# An antibody Fv against a Xenorhabdus DUF3168 protein

Let's begin with the surface that the antibody covered. On this DUF3168 domain-containing protein from Xenorhabdus, it ran from an N-terminal helix across a patch of aromatic side chains and out onto loops rich in proline and basic residues.

The target sequence: MTDGDLFTLLVPVLPGRVFPYLIPQTERKTAAPWCVFSTYSIYTDVLSGQSVKMTRVQIDAYAPGLDDADRICGDAFSAIKTLQPFEVERENSYENDTGLYRATVEFKIYS

The starting Fv: VH: QVQLVQSGAEVKKPGASVKVSCKAFGYTSLEYFMHWVRQAPGQGLEWVGWIFLKFGPANYAQKFQGRVTMTRDTSISTAYMELSRLRSDDTAVYYCARSEGVDNAMAIWGQGTMVTVSS VL: DIQMTQSPSSVSASVGDRVTIACRASESIYIQANWYQQRPGKAPQLLIYATDSLESGVPSRFSGSGSGTDFTLTINSLQPEDFATYYCQQSFLTPETFGGGTKLEIK

The predicted pose of the binder on its target:
């Protein structure tokens, strides 16, 4: 599972407004809503000598309203359910730097 | 500064396909959307679709679904739009346009490619 | 799909006049309305993005306002080079859609 595979699953949630890691850096005025995702992978050896890859995924939805951020984040989680996520955590917060609400889902997948 | 240069005019018969290219010049990352917009003679602007250069996923207006394919070659900073099963009402100028950031406004436009479909 | 209804379809005005062009979205697009100018035989040029932000190099006589579903482009003190066709556009959801255009003609 690549960042491109994850992007393809997520793009229907908010077409044209899903980005890996950070929204594009620009001097232009940034306008919500948008969705970003990030991953990192951990490899664990097993007694058979094979490595098992676990990927931790974080998806953040930003919006001017809390209900919109929460809805977008829920739709994003629904879009990735085919990856069989586990250890799912949800959190909503307000981000002072952007002046937006943020809804976050974190989970793990085996790849 | 970024410039978009498109391939030359095309004349096609009904039922054929056309592939228009759009090459980006200047320093740029691949983290942007290339849009395709067409304009029939004397008519307004019509969005055809977009492609995200870095990863390649594309999204098309429903009117073109099944007839349009957007691809890219990141090694030469070029996006492509192919439209198949052409008919006379596909006669238009086809523009590529680039957006960056979350406003998705099309800040940089190619010069346009005239595609004429006639029997 | 989000429809953008632009009015008027044409306007006649004199140099120095103030002109307002309206655009209505069929559902909320927040502030994701953009405005383009197109001169005959040329590609469109971005004037205003995110409702009211001027693109670099665009004269300050152009301004935008609105939110949600109702948006306006205002041109203060028209200049000869402003006689062109203007399009609004929503960039909130795909398919991105344009208004039908407003042709601004010299009176």
């Amino acid at each position: 599972m690549t960042d491109g595979d994850l992007f393809t699953l997520l793009v229907p949630v908010l077409p044209g407004r899903v980005f890996p890691y950070l929204i594009p850096q620009t001097e232009r005025k940034t306008a919500a809503p948008w969705c970003v995702f990030s991953t990192y992978s951990i490899y664990t050896d097993v007694l058979s000598g094979q490595s098992v890859k676990m990927t931790r995924v974080q998806i953040d939805a930003y919006a001017p309203g809390l209900d919109d951020a929460d809805r977008i984040c829920g739709d994003a989680f629904s879009a990735i359910k085919t990856l069989q996520p586990f250890e799912v955590e949800r959190e909503n917060s307000y981000e002072n730097d952007t002046g937006l609400y943020r809804a976050t889902v974190e989970f793990k997948i085996y790849s | 500064q970024v410039q978009l240069v498109q391939s030359g005019a095309e004349v096609k018969k009904p039922g054929a396909s056309v592939k228009v290219s759009c090459k980006a010049f200047g320093y740029t990352s691949l983290e942007y959307f290339m849009h395709w917009v067409r304009q029939a003679p004397g008519q307004g602007l019509e969005w055809v679709g977009w492609i995200f250069l870095k990863f390649g996923p594309a999204n098309y207006a429903q009117k073109f679904q099944g007839r349009v394919t957007m691809t890219r070659d990141t090694s030469i900073s070029t996006a492509y739009m192919e439209l198949s099963r052409l008919r006379s009402d596909d006669t238009a100028v086809y523009y590529c346009a680039r957006s960056e950031g979350v406003d998705n406004a099309m800040a940089i436009w190619g010069q346009g490619t005239m595609v004429t479909v006639s029997s | 799909d989000i429809q953008m209804t632009q009015s008027p379809s044409s306007v006649s005005a004199s140099v120095g006049d103030r002109v307002t062009i309206a655009c209505r979205a069929s559902e909320s697009i927040y502030i994701q309305a953009n405005w383009y100018q197109q001169r005959p035989g040329k590609a469109p040029q971005l004037l205003i993005y995110a409702t009211d932000s001027l693109e670099s190099g665009v004269p300050s006589r152009f301004s935008g306002s609105g939110s949600g579903t109702d948006f306006t482009l205002t041109i203060n003190s028209l200049q000869p080079e402003d006689f062109a066709t203007y399009y609004c556009q929503q960039s909130f959801l795909t398919p991105e859609t344009f208004g039908g255009g407003t042709k601004l003609e010299i009176k």

Every structure and binding outcome here was predicted in silico from a model of the interface, and none was measured. Numbering runs sequentially along each chain, with no antibody scheme. Binder residues carry VH or VL, and the rest belong to the target. Each variant was built on the best design so far, which I'll call the template.

## CDR-L2 and the surrounding aromatics

We start with VL D52→P, which left predicted binding about where it was. The aspartate, in CDR-L2, had formed a salt bridge with K29, whereas proline found no steady partner. VL Y49 also stopped resting against K29. Apparently that bridge was dispensable, but the template stayed as it was.

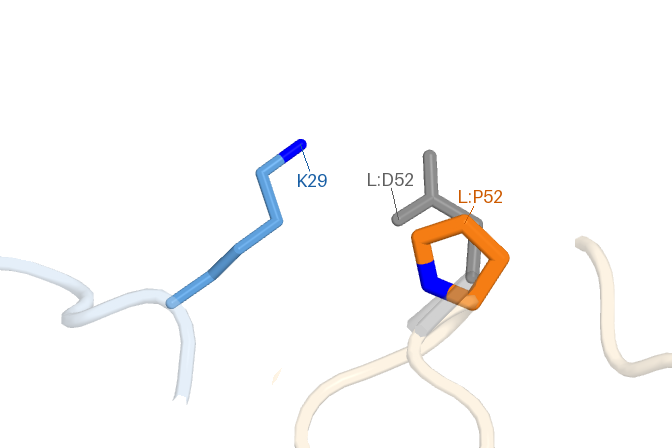
VL D52→P beside target K29, with the old side chain in gray, the new one in orange and target residues in blue. Here and below, any dashes link polar atoms that lie close in one sampled model; the text goes by what most predictions agree on, which may be fewer bonds.

At the same position, VL D52→Y was predicted to bind far more weakly. The model could no longer place the binder with confidence. Since proline had given up the K29 bridge harmlessly, the likelier trouble was fitting a bulky ring here.

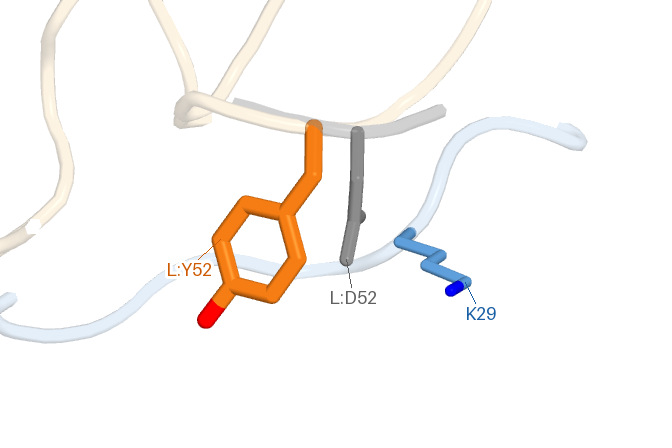
VL D52→Y, shown with target K29.

VH E31→F/VL F92→Y was less likely to bind, by the model. In the template, the CDR-H1 glutamate only grazed P24, while the CDR-L3 phenylalanine lay against P33 and hydrogen-bonded to R17 through its backbone. The variant gave no reliable structure, so we cannot say whether the added ring or the added hydroxyl was responsible.

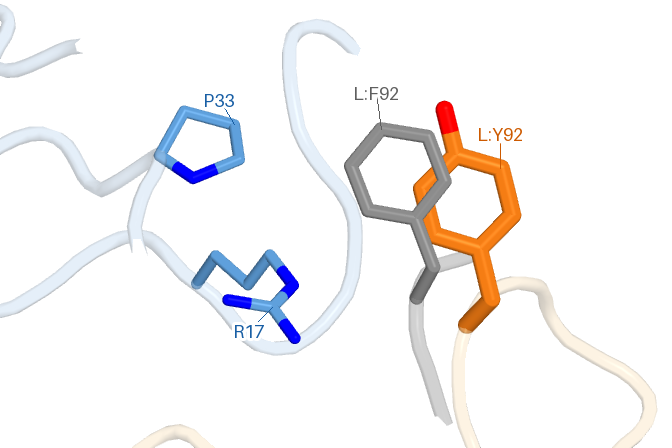
VL F92→Y, with target R17 and P33.

With VH F52→M/VL Y49→K, predicted binding fell sharply. VH F52 in CDR-H2 had met F7, and the framework residue VL Y49 had lain along R28 and K29, hydrogen-bonding to the K29 backbone. Again the binder's placement was uncertain. A lysine facing a basic loop could be repelled, but both rings were removed together, and either loss may have mattered.

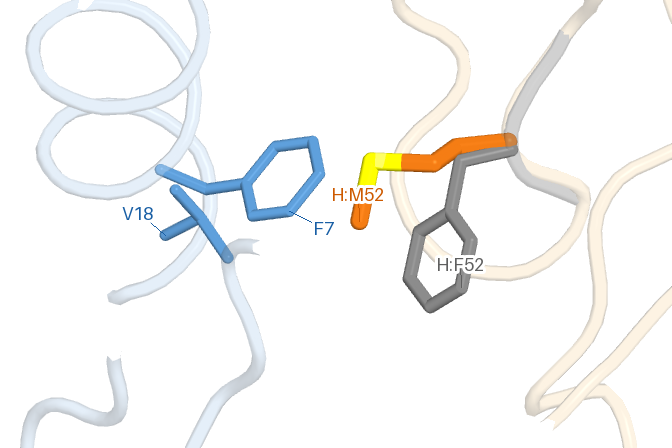
VH F52→M near target F7 and V18, with the variant laid onto the earlier design's pose.

## The heavy chain at G16 and the helix

VH N104→Q, in CDR-H3, was predicted to bind more tightly. Both amides hydrogen-bonded to the backbone of G16, but glutamine, longer by a methylene, also nestled against that residue. Glycine leaves its backbone accessible, and the extra reach probably suited it. Elsewhere, VH W50 picked up V11 and VH P57 picked up T8, while VH V102 lost A31. This variant became the template.

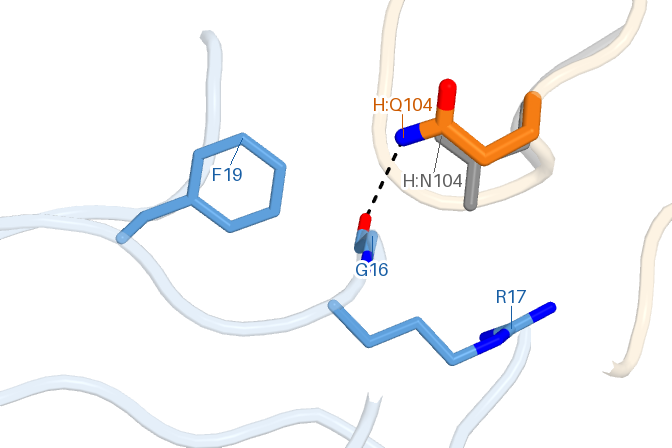
VH N104→Q, with target G16, R17 and F19.

Next came VH P57→A in CDR-H2, which the model judged more likely to bind. Proline had touched F7 and T8 on the helix, and alanine kept only F7. VH D103 gained a salt bridge with R17, although contacts with V11, A31 and K29 slipped away. Perhaps a smaller, less constrained residue let the loop settle, but the contacts don't clearly explain the gain. The substitution was carried forward.

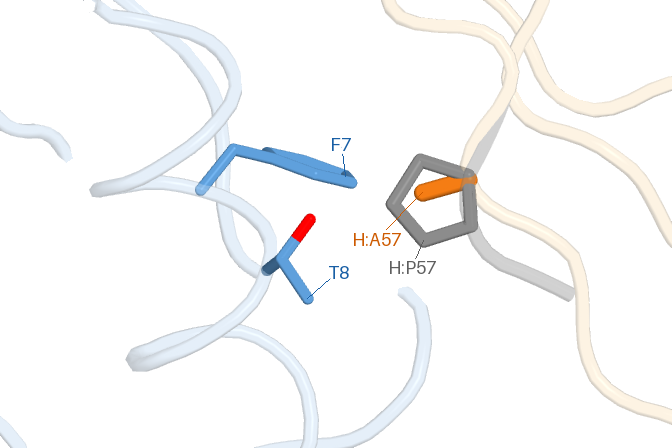
VH P57→A beside target F7 and T8.

## CDR-H1, CDR-L1 and the edges of the site

For VH Y32→N/VL I29→R, the prediction was much tighter binding. Neither original residue had held a steady contact with the target. Now the CDR-H1 asparagine sat against P24, and the CDR-L1 arginine formed a salt bridge with D68, something isoleucine has no charge to do. Other contacts shifted too: VH E100 paired with R28, and R17 gained a contact with VH V102 while losing its polar links to VH D103 and VL Q32. This variant alone could not divide the credit, and both substitutions entered the template.

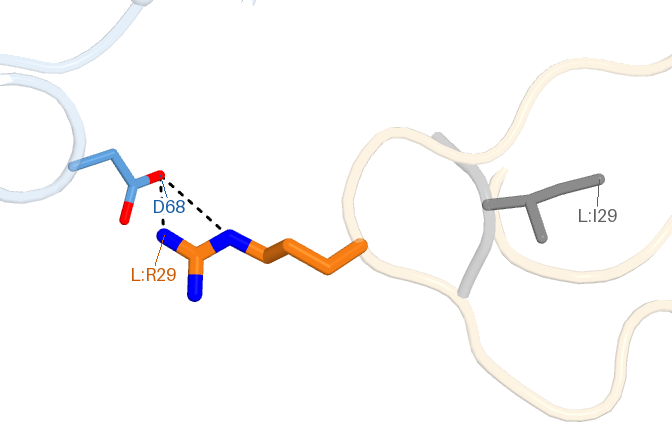
VL I29→R and target D68, with the old binder laid onto the new pose.

VL R29→L then weakened predicted binding. Leucine made no lasting contact, so the D68 bridge disappeared, as did the one between VH E100 and R28. Because VH N32 was still present, this suggests that the arginine contributed in its own right, probably by complementing the acidic D68. The template kept it.

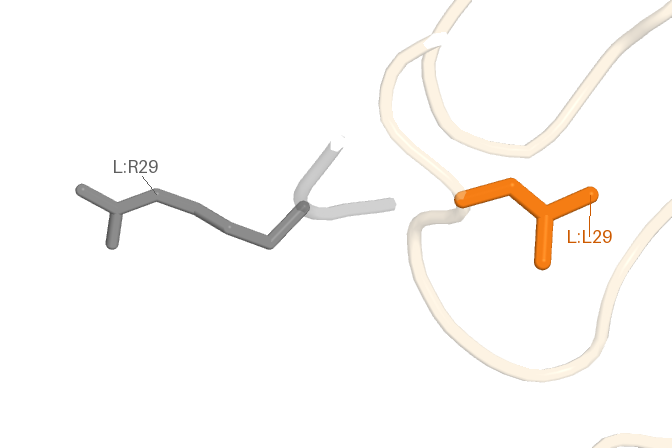
VL R29→L, with the old binder laid onto the new pose and no target residue near enough to draw.

Over in CDR-H2, VH F55→Y was about as likely to bind as the template, by the model. Either ring covered D3, G4, F7 and P20. The hydroxyl seemed to be accommodated without adding anything, and phenylalanine stayed.

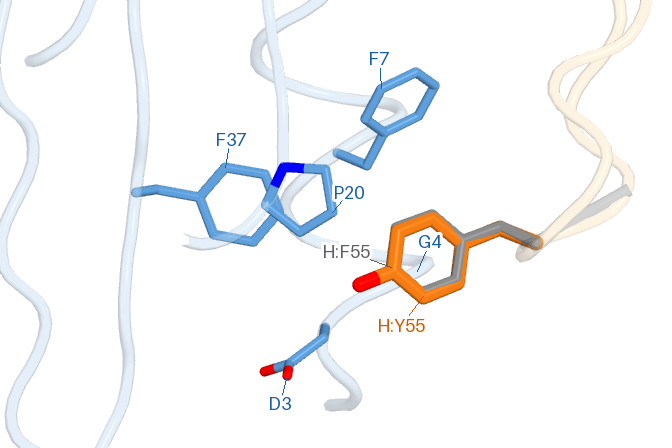
VH F55→Y among target D3, G4, F7, P20 and F37.

## The tip of CDR-H3

VH G101→Y was predicted to bind more weakly. Glycine had sat just within reach of F19, P24 and T26, and tyrosine merely brushed P24. The losses lay elsewhere: VH F52 left F19, VH E100 lost its bridge to R28, and VL Y49 lost its hydrogen bond to K29. Making room for the ring may have disturbed both chains.

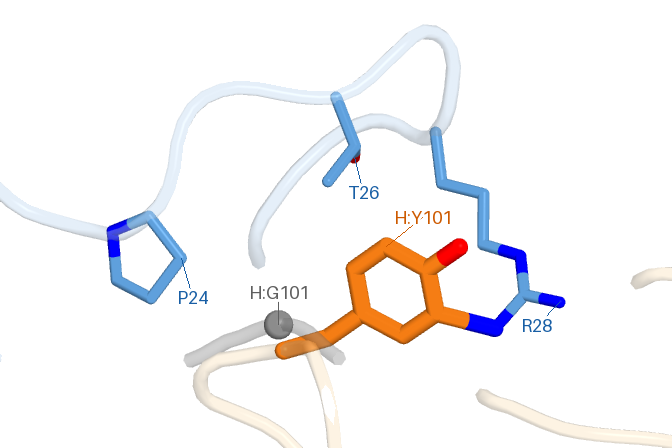
VH G101→Y, with target P24, T26 and R28.

VH G101→Q made binding far less likely, by the model. Glutamine only skimmed Q25 and T26. Some contacts appeared, including a bridge from VH D103 to R28, but VH F33 and VH F52 both came away from F19, and the latter from P20 too. Notice that glutamine cost more than the larger tyrosine, so size alone was not the explanation. The loop may have depended on a close approach or a backbone shape that glycine allows.

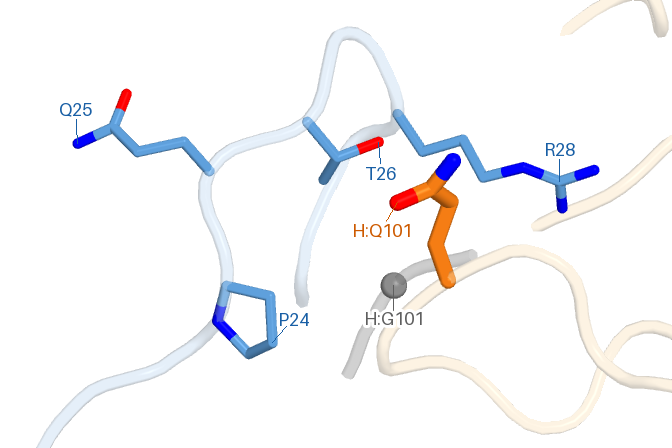
VH G101→Q, with target P24, Q25, T26 and R28.

VH V102→T/VL Y30→F produced no appreciable change in predicted binding. Valine had been tucked among R17, F19, I23, T30 and W34. Threonine, similar in shape but polar, kept I23 and made hydrogen bonds to R17 and the A31 backbone. In CDR-L1, phenylalanine stayed against P33 and D68 but gave up P64 and tyrosine's hydrogen bond to D68. Gains and losses may have cancelled, and neither substitution was kept.

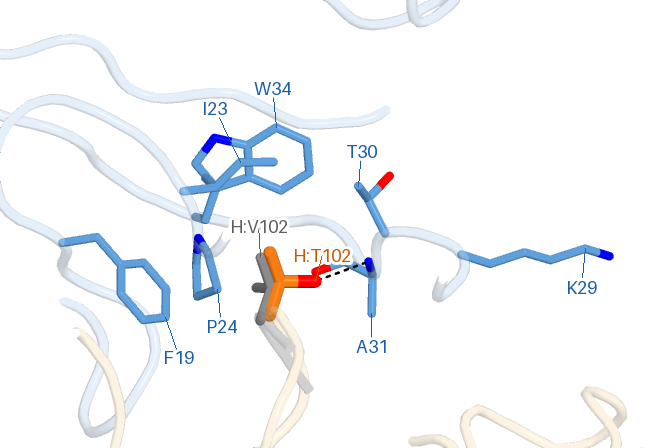
VH V102→T among target F19, I23, P24, K29, T30, A31 and W34.

## Around R17 and P33

The model predicted weaker binding for VL F92→K. Phenylalanine had rested against R17 and P33, with a hydrogen bond from its backbone to R17. Lysine lost all of that and made only a glancing contact with P15, while VH V102 also parted from R17. A flat ring can lie along an arginine or a proline, whereas a positive charge was probably unwelcome beside R17.

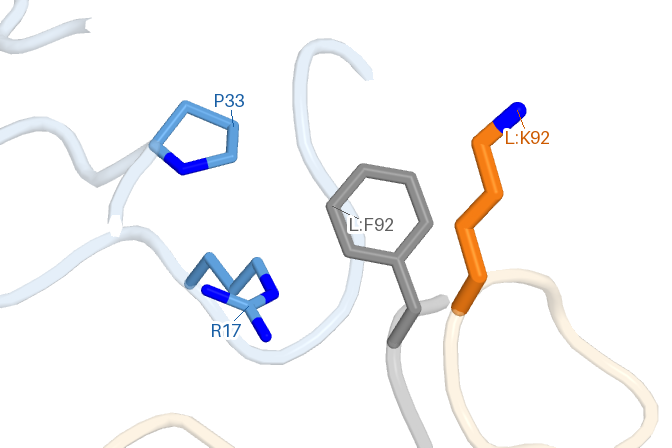
VL F92→K beside target R17 and P33.

VH F33→D/VL F92→Q was far less likely to bind, by the model. VH F33 in CDR-H1 had spanned F7, G16 and F19, but aspartate scarcely reached G16. The glutamine hydrogen-bonded to R17 without reproducing the ring's fit against R17 and P33. Putting a carboxylate at an aromatic patch was plausibly costly, though that substitution was never tested alone.

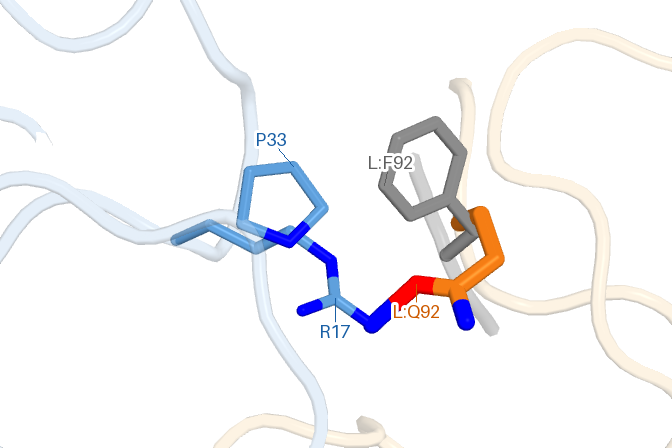
VL F92→Q, shown with target R17 and P33.

Predicted binding held level with VH E31→D/VL Y30→F. The shorter acid, like the longer one, stayed at the fringe of F19, P20 and P24. Phenylalanine again kept P33 and D68 while losing P64 and the hydrogen bond. Having now gone twice without evident cost, the VL Y30 hydroxyl looked optional. The template was unchanged.

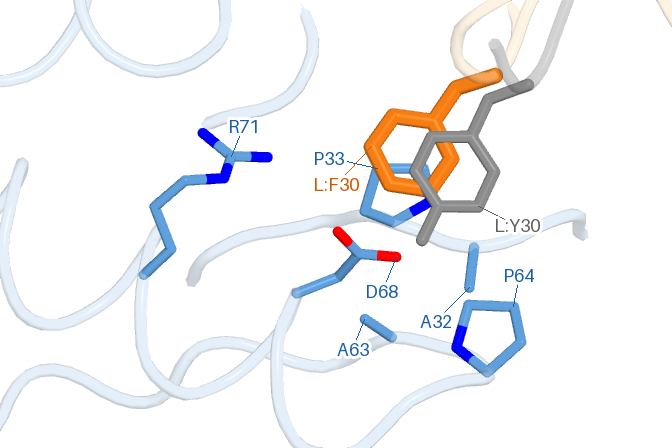
VL Y30→F among target A32, P33, A63, P64, D68 and R71.

## The basic loop and the aromatic patch

VL Y49→W/VL F92→E came out less likely to bind in the model. Tryptophan still lay along R28 and K29 but lacked tyrosine's hydrogen bond to the K29 backbone. Glutamate formed a salt bridge with R17 in place of the phenylalanine's contacts, and the bridge from VL R29 to D68 was lost. The new charge pair evidently did not make up for these losses, though we cannot assign them to one substitution.

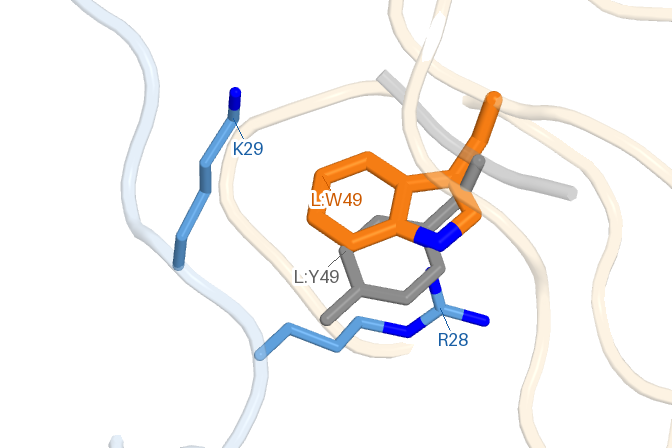
VL Y49→W beside target R28 and K29.

VH F52→W was predicted to bind much more weakly. Tryptophan touched the same residues as phenylalanine, namely F7, F19 and P20. But consider its neighbors: VH F33 lost F7 and G16, and VH W50 lost V11. The larger ring probably held its own place by crowding the rest of the aromatic cluster.

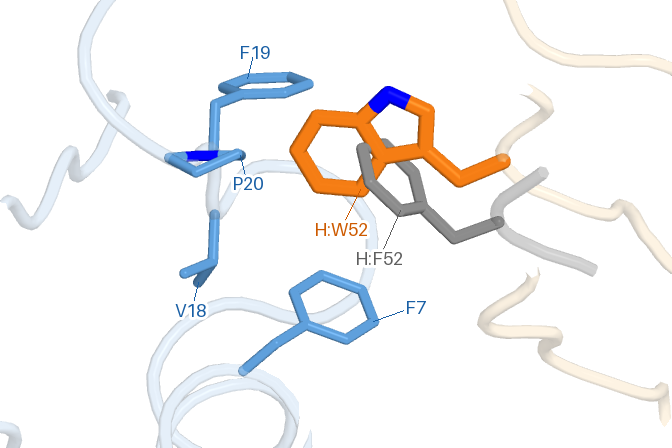
VH F52→W, with target F7, V18, F19 and P20.

## The whole interface

The best design overall carried VH Y32→N/VH P57→A/VH N104→Q/VL I29→R. It was predicted to bind far more tightly than the starting Fv, and its interface was modelled with confidence.

Its sequence: VH: QVQLVQSGAEVKKPGASVKVSCKAFGYTSLENFMHWVRQAPGQGLEWVGWIFLKFGAANYAQKFQGRVTMTRDTSISTAYMELSRLRSDDTAVYYCARSEGVDQAMAIWGQGTMVTVSS VL: DIQMTQSPSSVSASVGDRVTIACRASESRYIQANWYQQRPGKAPQLLIYATDSLESGVPSRFSGSGSGTDFTLTINSLQPEDFATYYCQQSFLTPETFGGGTKLEIK

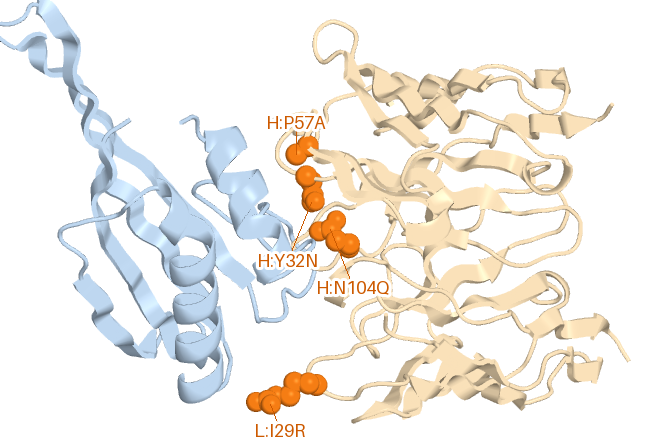
The whole final complex, with the target in pale blue, the binder in pale orange and the side chains that differ from the start as orange spheres.

So what did this target want from a binder? At the patch around F7, F19 and P20, the predictions favored a cluster of aromatic rings: phenylalanine at VH 33 and VH 52, and either phenylalanine or tyrosine at VH 55, with VH W50 alongside on V11 and G16. They preferred alanine to proline at VH 57, against the helix. In CDR-H3 they favored glycine at VH 101 and glutamine at VH 104, reaching the G16 backbone, with a compact valine or threonine at VH 102.

On the light chain, the predictions favored arginine at VL 29 opposite D68, and phenylalanine at VL 92 against R17 and P33. VH N32, beside P24, arrived with that arginine, so its own share remained unknown. The basic R28 and K29 loop was met by VL Y49 and the acids VH E100, VL E55 and VL D52, although the last of these seemed expendable, as did the hydroxyl of VL Y30.

The predictions argued against tryptophan at VH 52, tyrosine at VL 52, a large side chain at VH 101 and lysine at VL 92. With less certainty, because those substitutions came in pairs, they also argued against replacing VH F33 or VL Y49. Above all, they favored keeping the aromatic contacts intact and adding complementary charge at the edge of the site.